The binder covered a patch on a peptidase C39 family protein from Budvicia aquatica, where a helix, several strands and adjoining loops presented a mix of aromatic side chains and arginines.

Target sequence, possibly one domain of the full protein: MALRYKPPPSTCGPASLATILARYGSTETEADIAVQAYSSSRGTENWYLARYAQRLGYQYHFLTETDIAKVPTPSIIGVNVNRLNRAGNPSRAGHFITLLDSRDGYHLIADSLSGLHRLTAEEFEQKYRYRGFVLHIMKAEG

Starting minibinder, 67 residues long: DLQEIIDRLYAVYDKFDSQDISEETRKEILKKFKEYKKEIEQSSSISEAKRLVSQYKKEMEEIIENQ

Predicted complex (target, then binder):
């Protein structure tokens, strides 16, 4: 049962960024990022997430890419989560998750709603509709 | 600088693309995003680039309102 009415958390962007930064060895928390990226009950704007990452010394790159297998990793990616709205109809509410890796027919996903998942393309499509929006986060040159 | 304006355009696009909108509308906002991105890349000033971002935002607001 993957469909139910729940809005994505307002800090799904900060949570997604925190996951990437932790992979790079940072101690920045979701809470730190939410404050610095001006999160509110309405969510977090990706512009502020990217600018905060840059202030911390990371590089960012916005792009669109329709083929999830070609998305550079790690990235924050835009999805819609499959769920029913309050009227009981399918809803495609926007959400952000982390794409940590894509290889061997699997996508390694961190989602603030459900945790860490290793999904086949079919499993991914059952849970999400990939929107094609990408915010790629990189360490500054090594 | 000009890249910051382009990044803002991406953020504006994402804000509209993340809404519960039809596939027809989604295609239109992406098509317009690509057109505006090209115009911004060719602009001669930061103030013109900022104006183009604002114009994109207004146009997409109208498209979504009319879907």

The binder's first helix lay across the target's Trp47, Phe62 and Phe133 and passed Arg131. The following loop and the start of the second helix reached the target's Arg92 and Arg129. All structures and binding changes here came from a model's assessment of each variant's interface, not from measurements.

## Variant 1: position 7

Changing aspartate 7 to threonine was predicted to weaken binding relative to the starting design. In the binder's first helix, Asp7 had rested against the target's Trp47, Tyr60 and Phe62 and hydrogen bonded to Tyr60. Threonine lacks the carboxylate and is less suited to a helix, either of which may have mattered, but the variant could not be placed reliably. The starting sequence remained the working design.

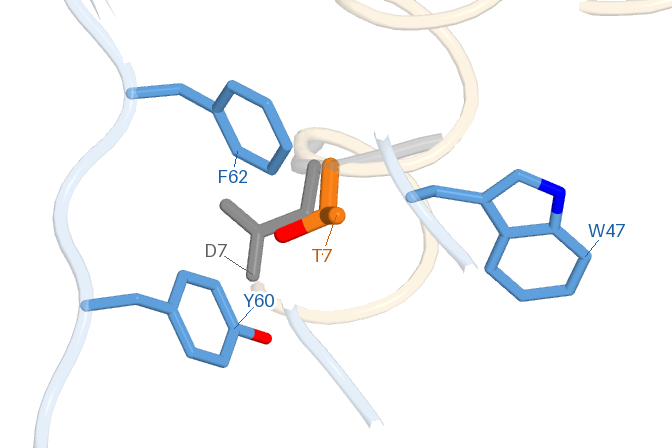
Aspartate 7 to threonine, with the old side chain in gray, the new one in orange, and the target's Trp47, Tyr60 and Phe62 in blue. Dashes in these pictures mark polar contacts in a single prediction; a bond that most other predictions lack is treated as absent in the text.

## Variant 2: position 17

The edit of aspartate 17 to tyrosine was expected to reduce affinity. Asp17, near the end of the binder's first helix, had formed a salt bridge with the target's Arg131. Tyrosine replaced that charge with a bulky ring, and no dependable binding geometry emerged to show where the ring went.

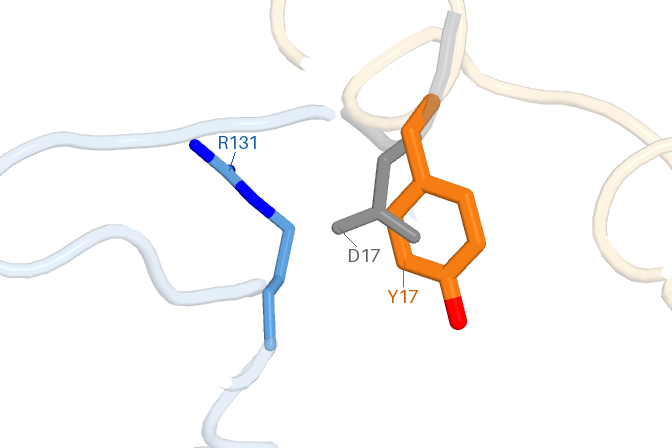
Aspartate 17 to tyrosine, beside the target's Arg131.

## Variant 3: position 7

Aspartate 7 to glycine was predicted to weaken binding. Glycine left no side chain to meet the target's Trp47, Tyr60 and Phe62, and its flexibility tends to destabilize helices. Both were plausible causes, although the modelled complex was too uncertain to separate them.

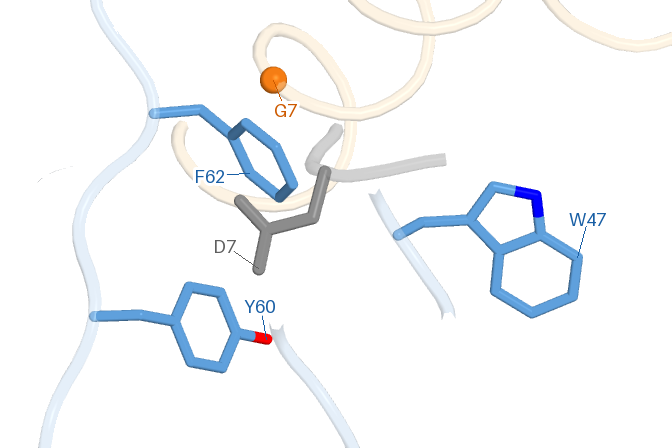
Aspartate 7 to glycine, with the target's Trp47, Tyr60 and Phe62.

## Variant 4: positions 10 and 22

Together, tyrosine 10 to arginine and serine 22 to proline were expected to reduce affinity. The binder's Tyr10 had lain against the target's Phe62 and Leu63, whereas Ser22 in the binder's loop only grazed the target's Arg92. Trading an aromatic ring for a charge on a hydrophobic surface looked costly, but the edits were not tested separately and the variant's placement was unresolved.

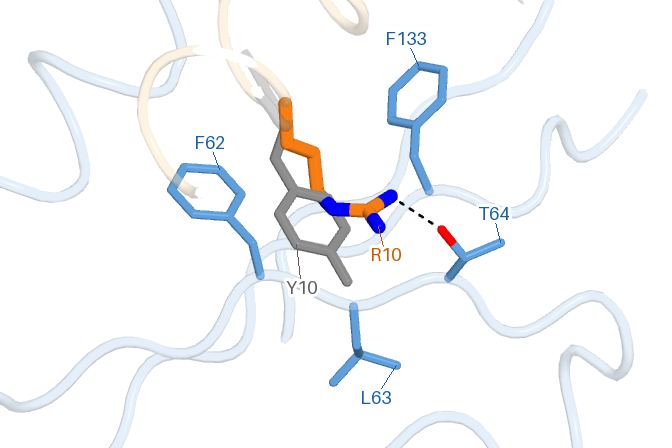
Tyrosine 10 to arginine, near the target's Phe62, Leu63, Thr64 and Phe133.

## Variant 5: position 7

Weaker binding was predicted for aspartate 7 to isoleucine. A hydrophobic side chain might seem a good match for the target's aromatic cluster, but isoleucine could not keep the hydrogen bond to Tyr60, and the model found no convincing arrangement. With threonine and glycine also disfavored, the carboxylate itself probably mattered.

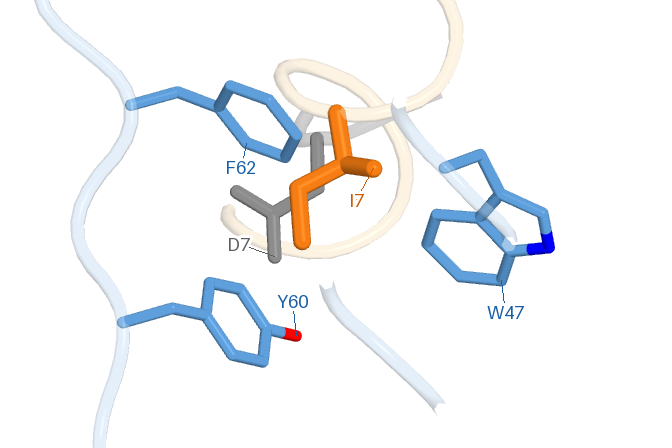
Aspartate 7 to isoleucine, among the target's Trp47, Tyr60 and Phe62.

## Variant 6: position 15

Lysine 15 to arginine left predicted affinity essentially unchanged. From the binder's first helix, either side chain formed a salt bridge with the target's Glu45, suggesting that one positive group served as well as the other. The working design kept lysine.

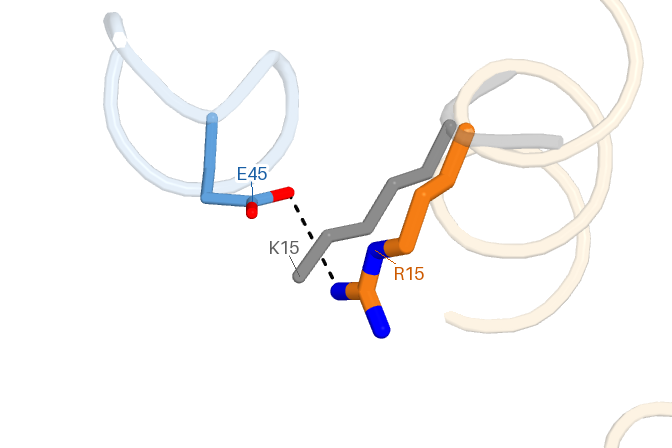
Lysine 15 to arginine, next to the target's Glu45.

## Variant 7: position 8

Switching arginine 8 to aspartate was expected to reduce affinity. The binder's Arg8 had leaned on the target's Trp47. A long, positive side chain suits the face of a tryptophan ring better than a short, negative one, which offered a likely explanation in the absence of a trustworthy structure for the variant.

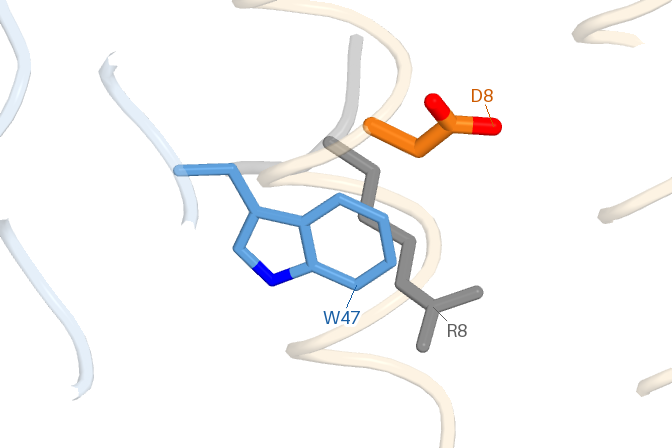
Arginine 8 to aspartate, beside the target's Trp47.

## Variant 8: position 14

Aspartate 14 to arginine was predicted to weaken binding. The binder's Asp14 had occupied the middle of the interface, where it hydrogen bonded to the target's Asn46, touched Phe96 and Phe133, and formed a salt bridge with Arg131. Arginine probably crowded this site and repelled Arg131, though how the variant would sit remained unclear.

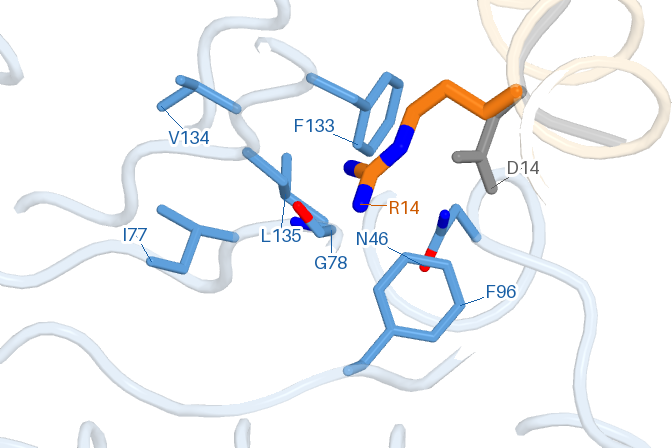
Aspartate 14 to arginine, overlaid on the earlier design's pose, with target residues including Asn46, Phe96 and Phe133.

## Variant 9: position 17

Changing aspartate 17 to threonine was expected to enhance affinity. The salt bridge to the target's Arg131 gave way to a hydrogen bond and packing against the same residue. The binder's Tyr13 also gained contact with the target's Thr64 and a hydrogen bond to the Arg131 backbone, while the backbone of the binder's Asp14 bonded to Arg131. Salt bridges from the binder's Glu4 and Lys15 to the target's Arg51 and Glu45, respectively, were lost.

A compact polar residue may have let the helix settle against Arg131 in a way that bulky tyrosine could not. Thr17 entered the working design.

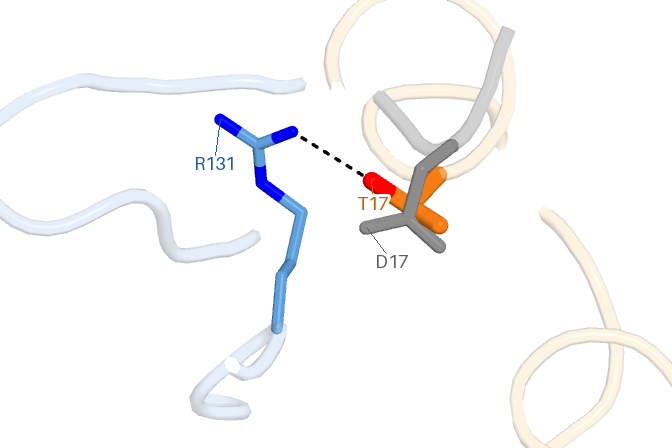
Aspartate 17 to threonine, beside the target's Arg131.

## Variant 10: positions 21 and 33

Pairing isoleucine 21 to glutamine with phenylalanine 33 to tyrosine was predicted to weaken binding greatly. In the working design, the loop residue Ile21 hydrogen bonded through its backbone to the target's Arg129, and Phe33 in the second helix touched the target's Thr64. Both edits added polarity and might have disturbed local packing, but with no credible complex, neither could be singled out.

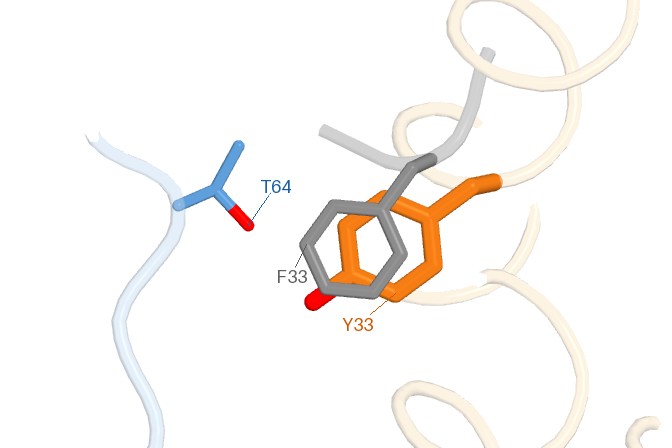
Phenylalanine 33 to tyrosine, near the target's Thr64.

## Variant 11: position 20

Aspartate 20 to tyrosine was expected to reduce affinity. Asp20 in the binder's loop had nestled against the target's Arg92 and hydrogen bonded to its backbone. Tyrosine merely brushed the target's Pro90, Ser91 and Arg92, so the larger side chain apparently gave up a specific bond without gaining useful packing.

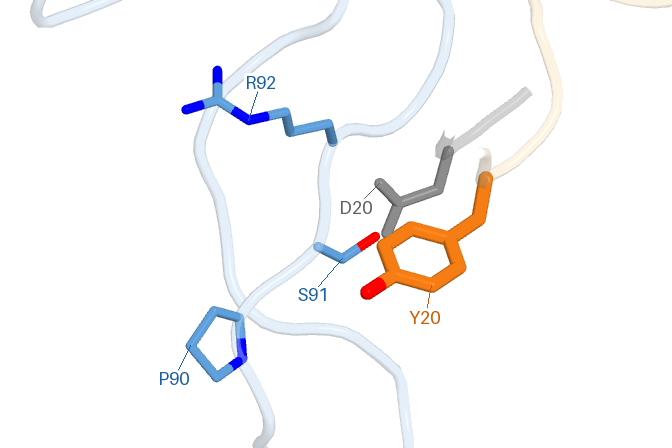
Aspartate 20 to tyrosine, with the target's Pro90, Ser91 and Arg92.

## Variant 12: positions 20 and 21

Much weaker binding was predicted for aspartate 20 to proline combined with isoleucine 21 to glutamate. The original loop residues had hydrogen bonded to the target's Arg92 and Arg129, respectively. Proline removed a carboxylate and constrained the backbone, while glutamate put a charge at a hydrophobic position. Either might have reshaped the loop, but the binder's position could not be established.

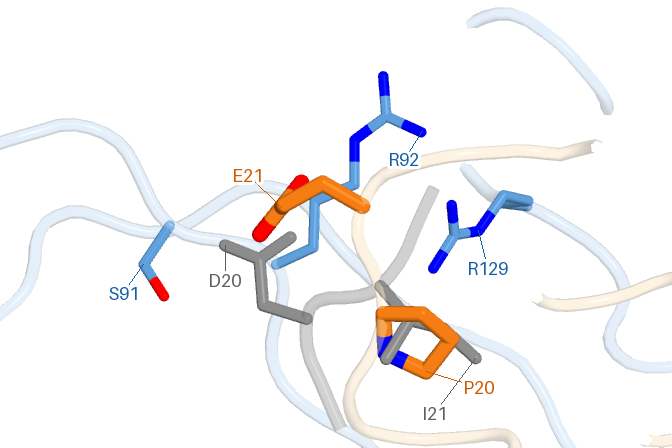
Aspartate 20 to proline and isoleucine 21 to glutamate, overlaid on the earlier design's pose, with the target's Ser91, Arg92 and Arg129.

## Variant 13: position 17

Threonine 17 to glutamate was expected to reduce affinity sharply. It removed the side chain that had both bonded to and lain against the target's Arg131, and no reliable fit was found. Although glutamate can pair with arginine, threonine had now outperformed both acids and tyrosine, suggesting that a compact fit mattered more here than opposite charge.

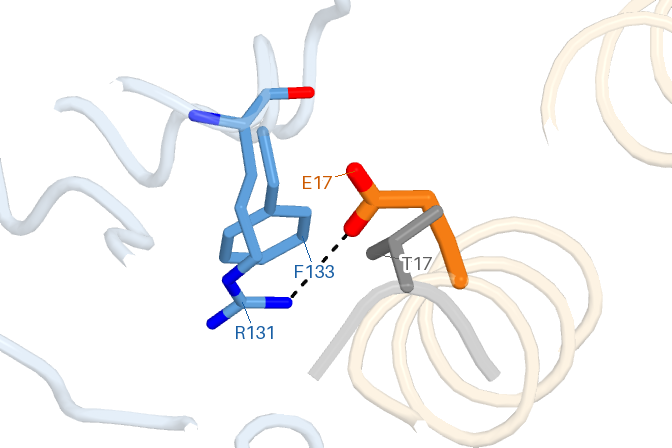
Threonine 17 to glutamate, near the target's Arg131 and Phe133.

## Variant 14: position 18

The edit of serine 18 to asparagine was predicted to weaken binding. At the end of the binder's first helix, the Ser18 backbone had hydrogen bonded to the target's Asn80 and Gly94. Asparagine kept the Asn80 bond and added a hydrogen bond and packing with the target's Arg131, but lost the link to Gly94.

The binder's Asp20 also let go of the target's Arg92, and the binder's Arg26 came away from Arg131. The larger side chain seemed to gain its contacts at its neighbors' expense.

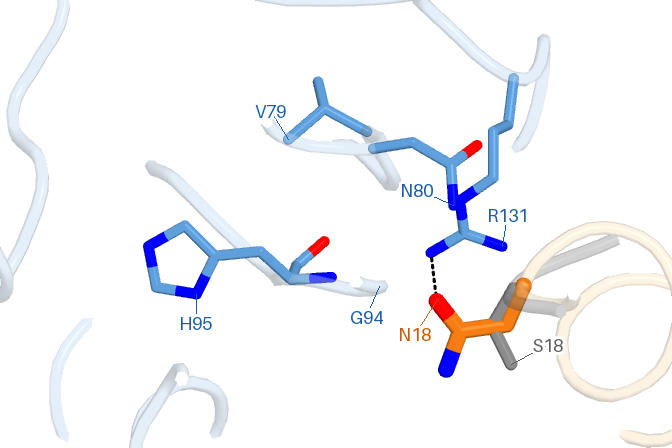
Serine 18 to asparagine, with the target's Val79, Asn80, Gly94, His95 and Arg131.

## Variant 15: position 18

Serine 18 to alanine was predicted to strengthen binding. The backbone bonds to the target's Asn80 and Gly94 survived, and the target's Arg92 gained a salt bridge with the binder's Asp20 and a hydrogen bond with the backbone of the binder's Ile21. Since position 18 worked through its backbone, a small, helix-favoring residue probably suited it better than serine or asparagine. Ala18 joined Thr17 in the working design.

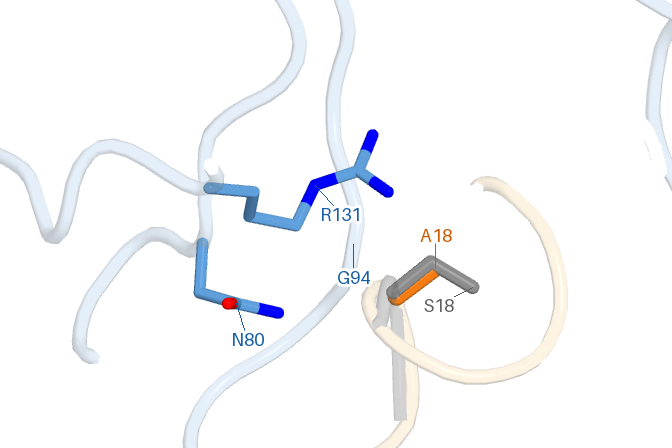
Serine 18 to alanine, with the target's Asn80, Gly94 and Arg131.

## Variant 16: positions 23 and 30

Glutamate 23 to isoleucine and leucine 30 to isoleucine were together expected to reduce affinity greatly. On the binder's second helix, Glu23 had formed a salt bridge with the target's Arg129, and Leu30 had contacted the target's Thor64. The pair removed that charge and introduced branching close to the helix backbone. The resulting complex was poorly defined, and each edit's share of the loss was unknown.

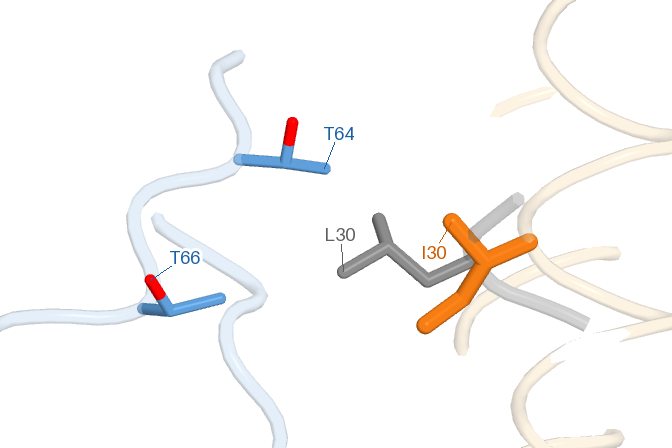
Leucine 30 to isoleucine, near the target's Thr64 and Thr66.

## Variant 17: positions 4 and 26

Combining glutamate 4 to aspartate with arginine 26 to methionine was expected to enhance affinity. The binder's Glu4 had by now regained its salt bridge to the target's Arg51, and aspartate preserved it. In the second helix, the binder's Arg26 had touched the target's Arg131 while sitting close to the positive charge of Arg129. Methionine lay against both target arginines.

Relief of charge repulsion was a plausible reason, although neither edit was tested alone. Both were carried into the working design.

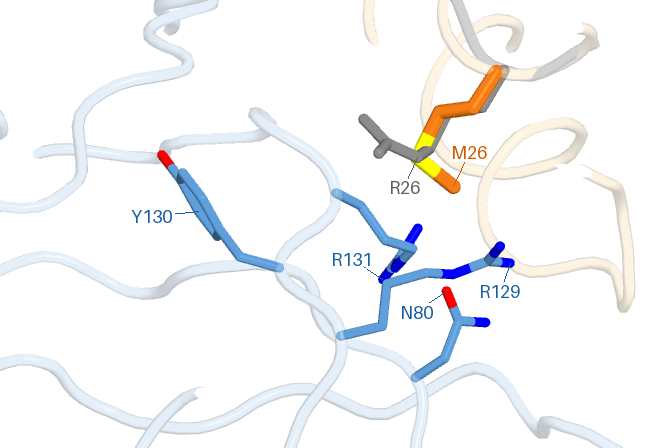
Arginine 26 to methionine, with the target's Asn80, Arg129, Tyr130 and Arg131.

## Variant 18: position 11

Stronger binding was predicted for alanine 11 to methionine. In the working design's first helix, Ala11 scarcely reached the target's Trp47, whereas methionine contacted Asn46, Trp47, Phe62 and Phe133. The binder's Asp4 and Asp7 also picked up contact with Trp47. The flexible, hydrophobic side chain probably filled space among the aromatic rings that alanine had left empty, and Met11 was kept.

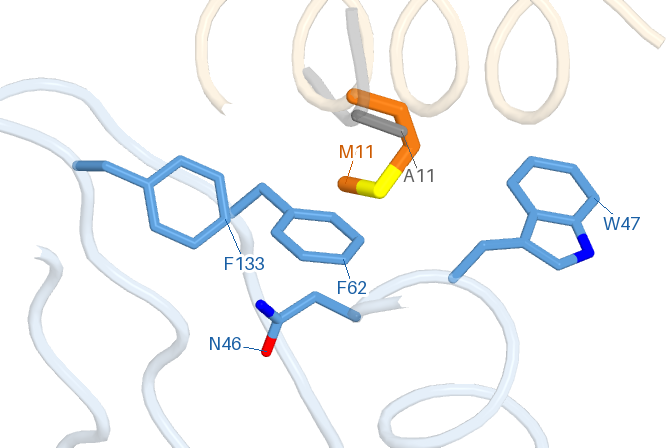
Alanine 11 to methionine, among the target's Asn46, Trp47, Phe62 and Phe133.

## The resulting design and the target's preferences

Variant 18 was the best design overall and was predicted to bind far more strongly than the start. It carried glutamate 4 to aspartate, alanine 11 to methionine, aspartate 17 to threonine, serine 18 to alanine and arginine 26 to methionine.

Final sequence: DLQDIIDRLYMVYDKFTAQDISEETMKEILKKFKEYKKEIEQSSSISEAKRLVSQYKKEMEEIIENQ

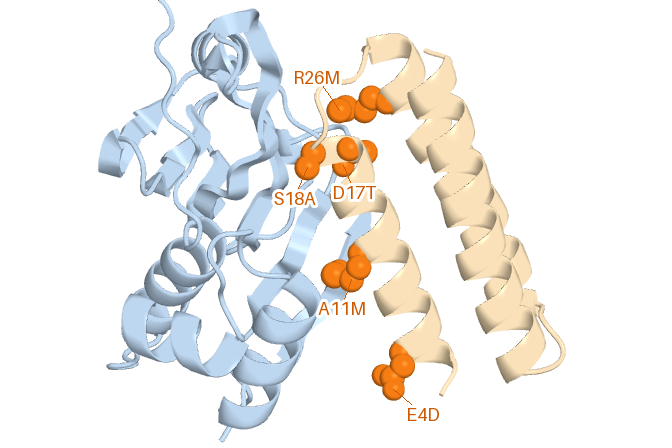
The whole final complex, with the target in pale blue, the binder in pale orange, and the side chains that differ from the start as orange spheres.

The predictions favored a first helix that covered the target's aromatic patch with Arg8, Tyr10 and Met11, supported by Tyr13. They also favored aspartate at binder positions 7 and 14, which in the final complex hydrogen bonded to the target's Tyr60 and Asn46 and paired with Arg51 and Arg131, respectively. At the helix's end, small residues did best: threonine at 17 against the target's Arg131, and alanine at 18, where the backbone made the bonds.

Beyond that helix, the preferred binder kept Asp20 against the target's Arg92, Glu23 against Arg129, and a neutral methionine at 26 beside Arg129 and Arg131. It also kept its hydrophobic Ile21, Leu30 and Phe33, although these, like positions 23 and 26, were changed only in pairs.

The predictions argued against removing the carboxylates at binder positions 7, 14 and 20, reversing the charge at 8, or placing larger side chains at 17 and 18. Despite the target's many arginines, they favored negative charge only at particular sites, and a neutral residue that fitted well could do better than a salt bridge.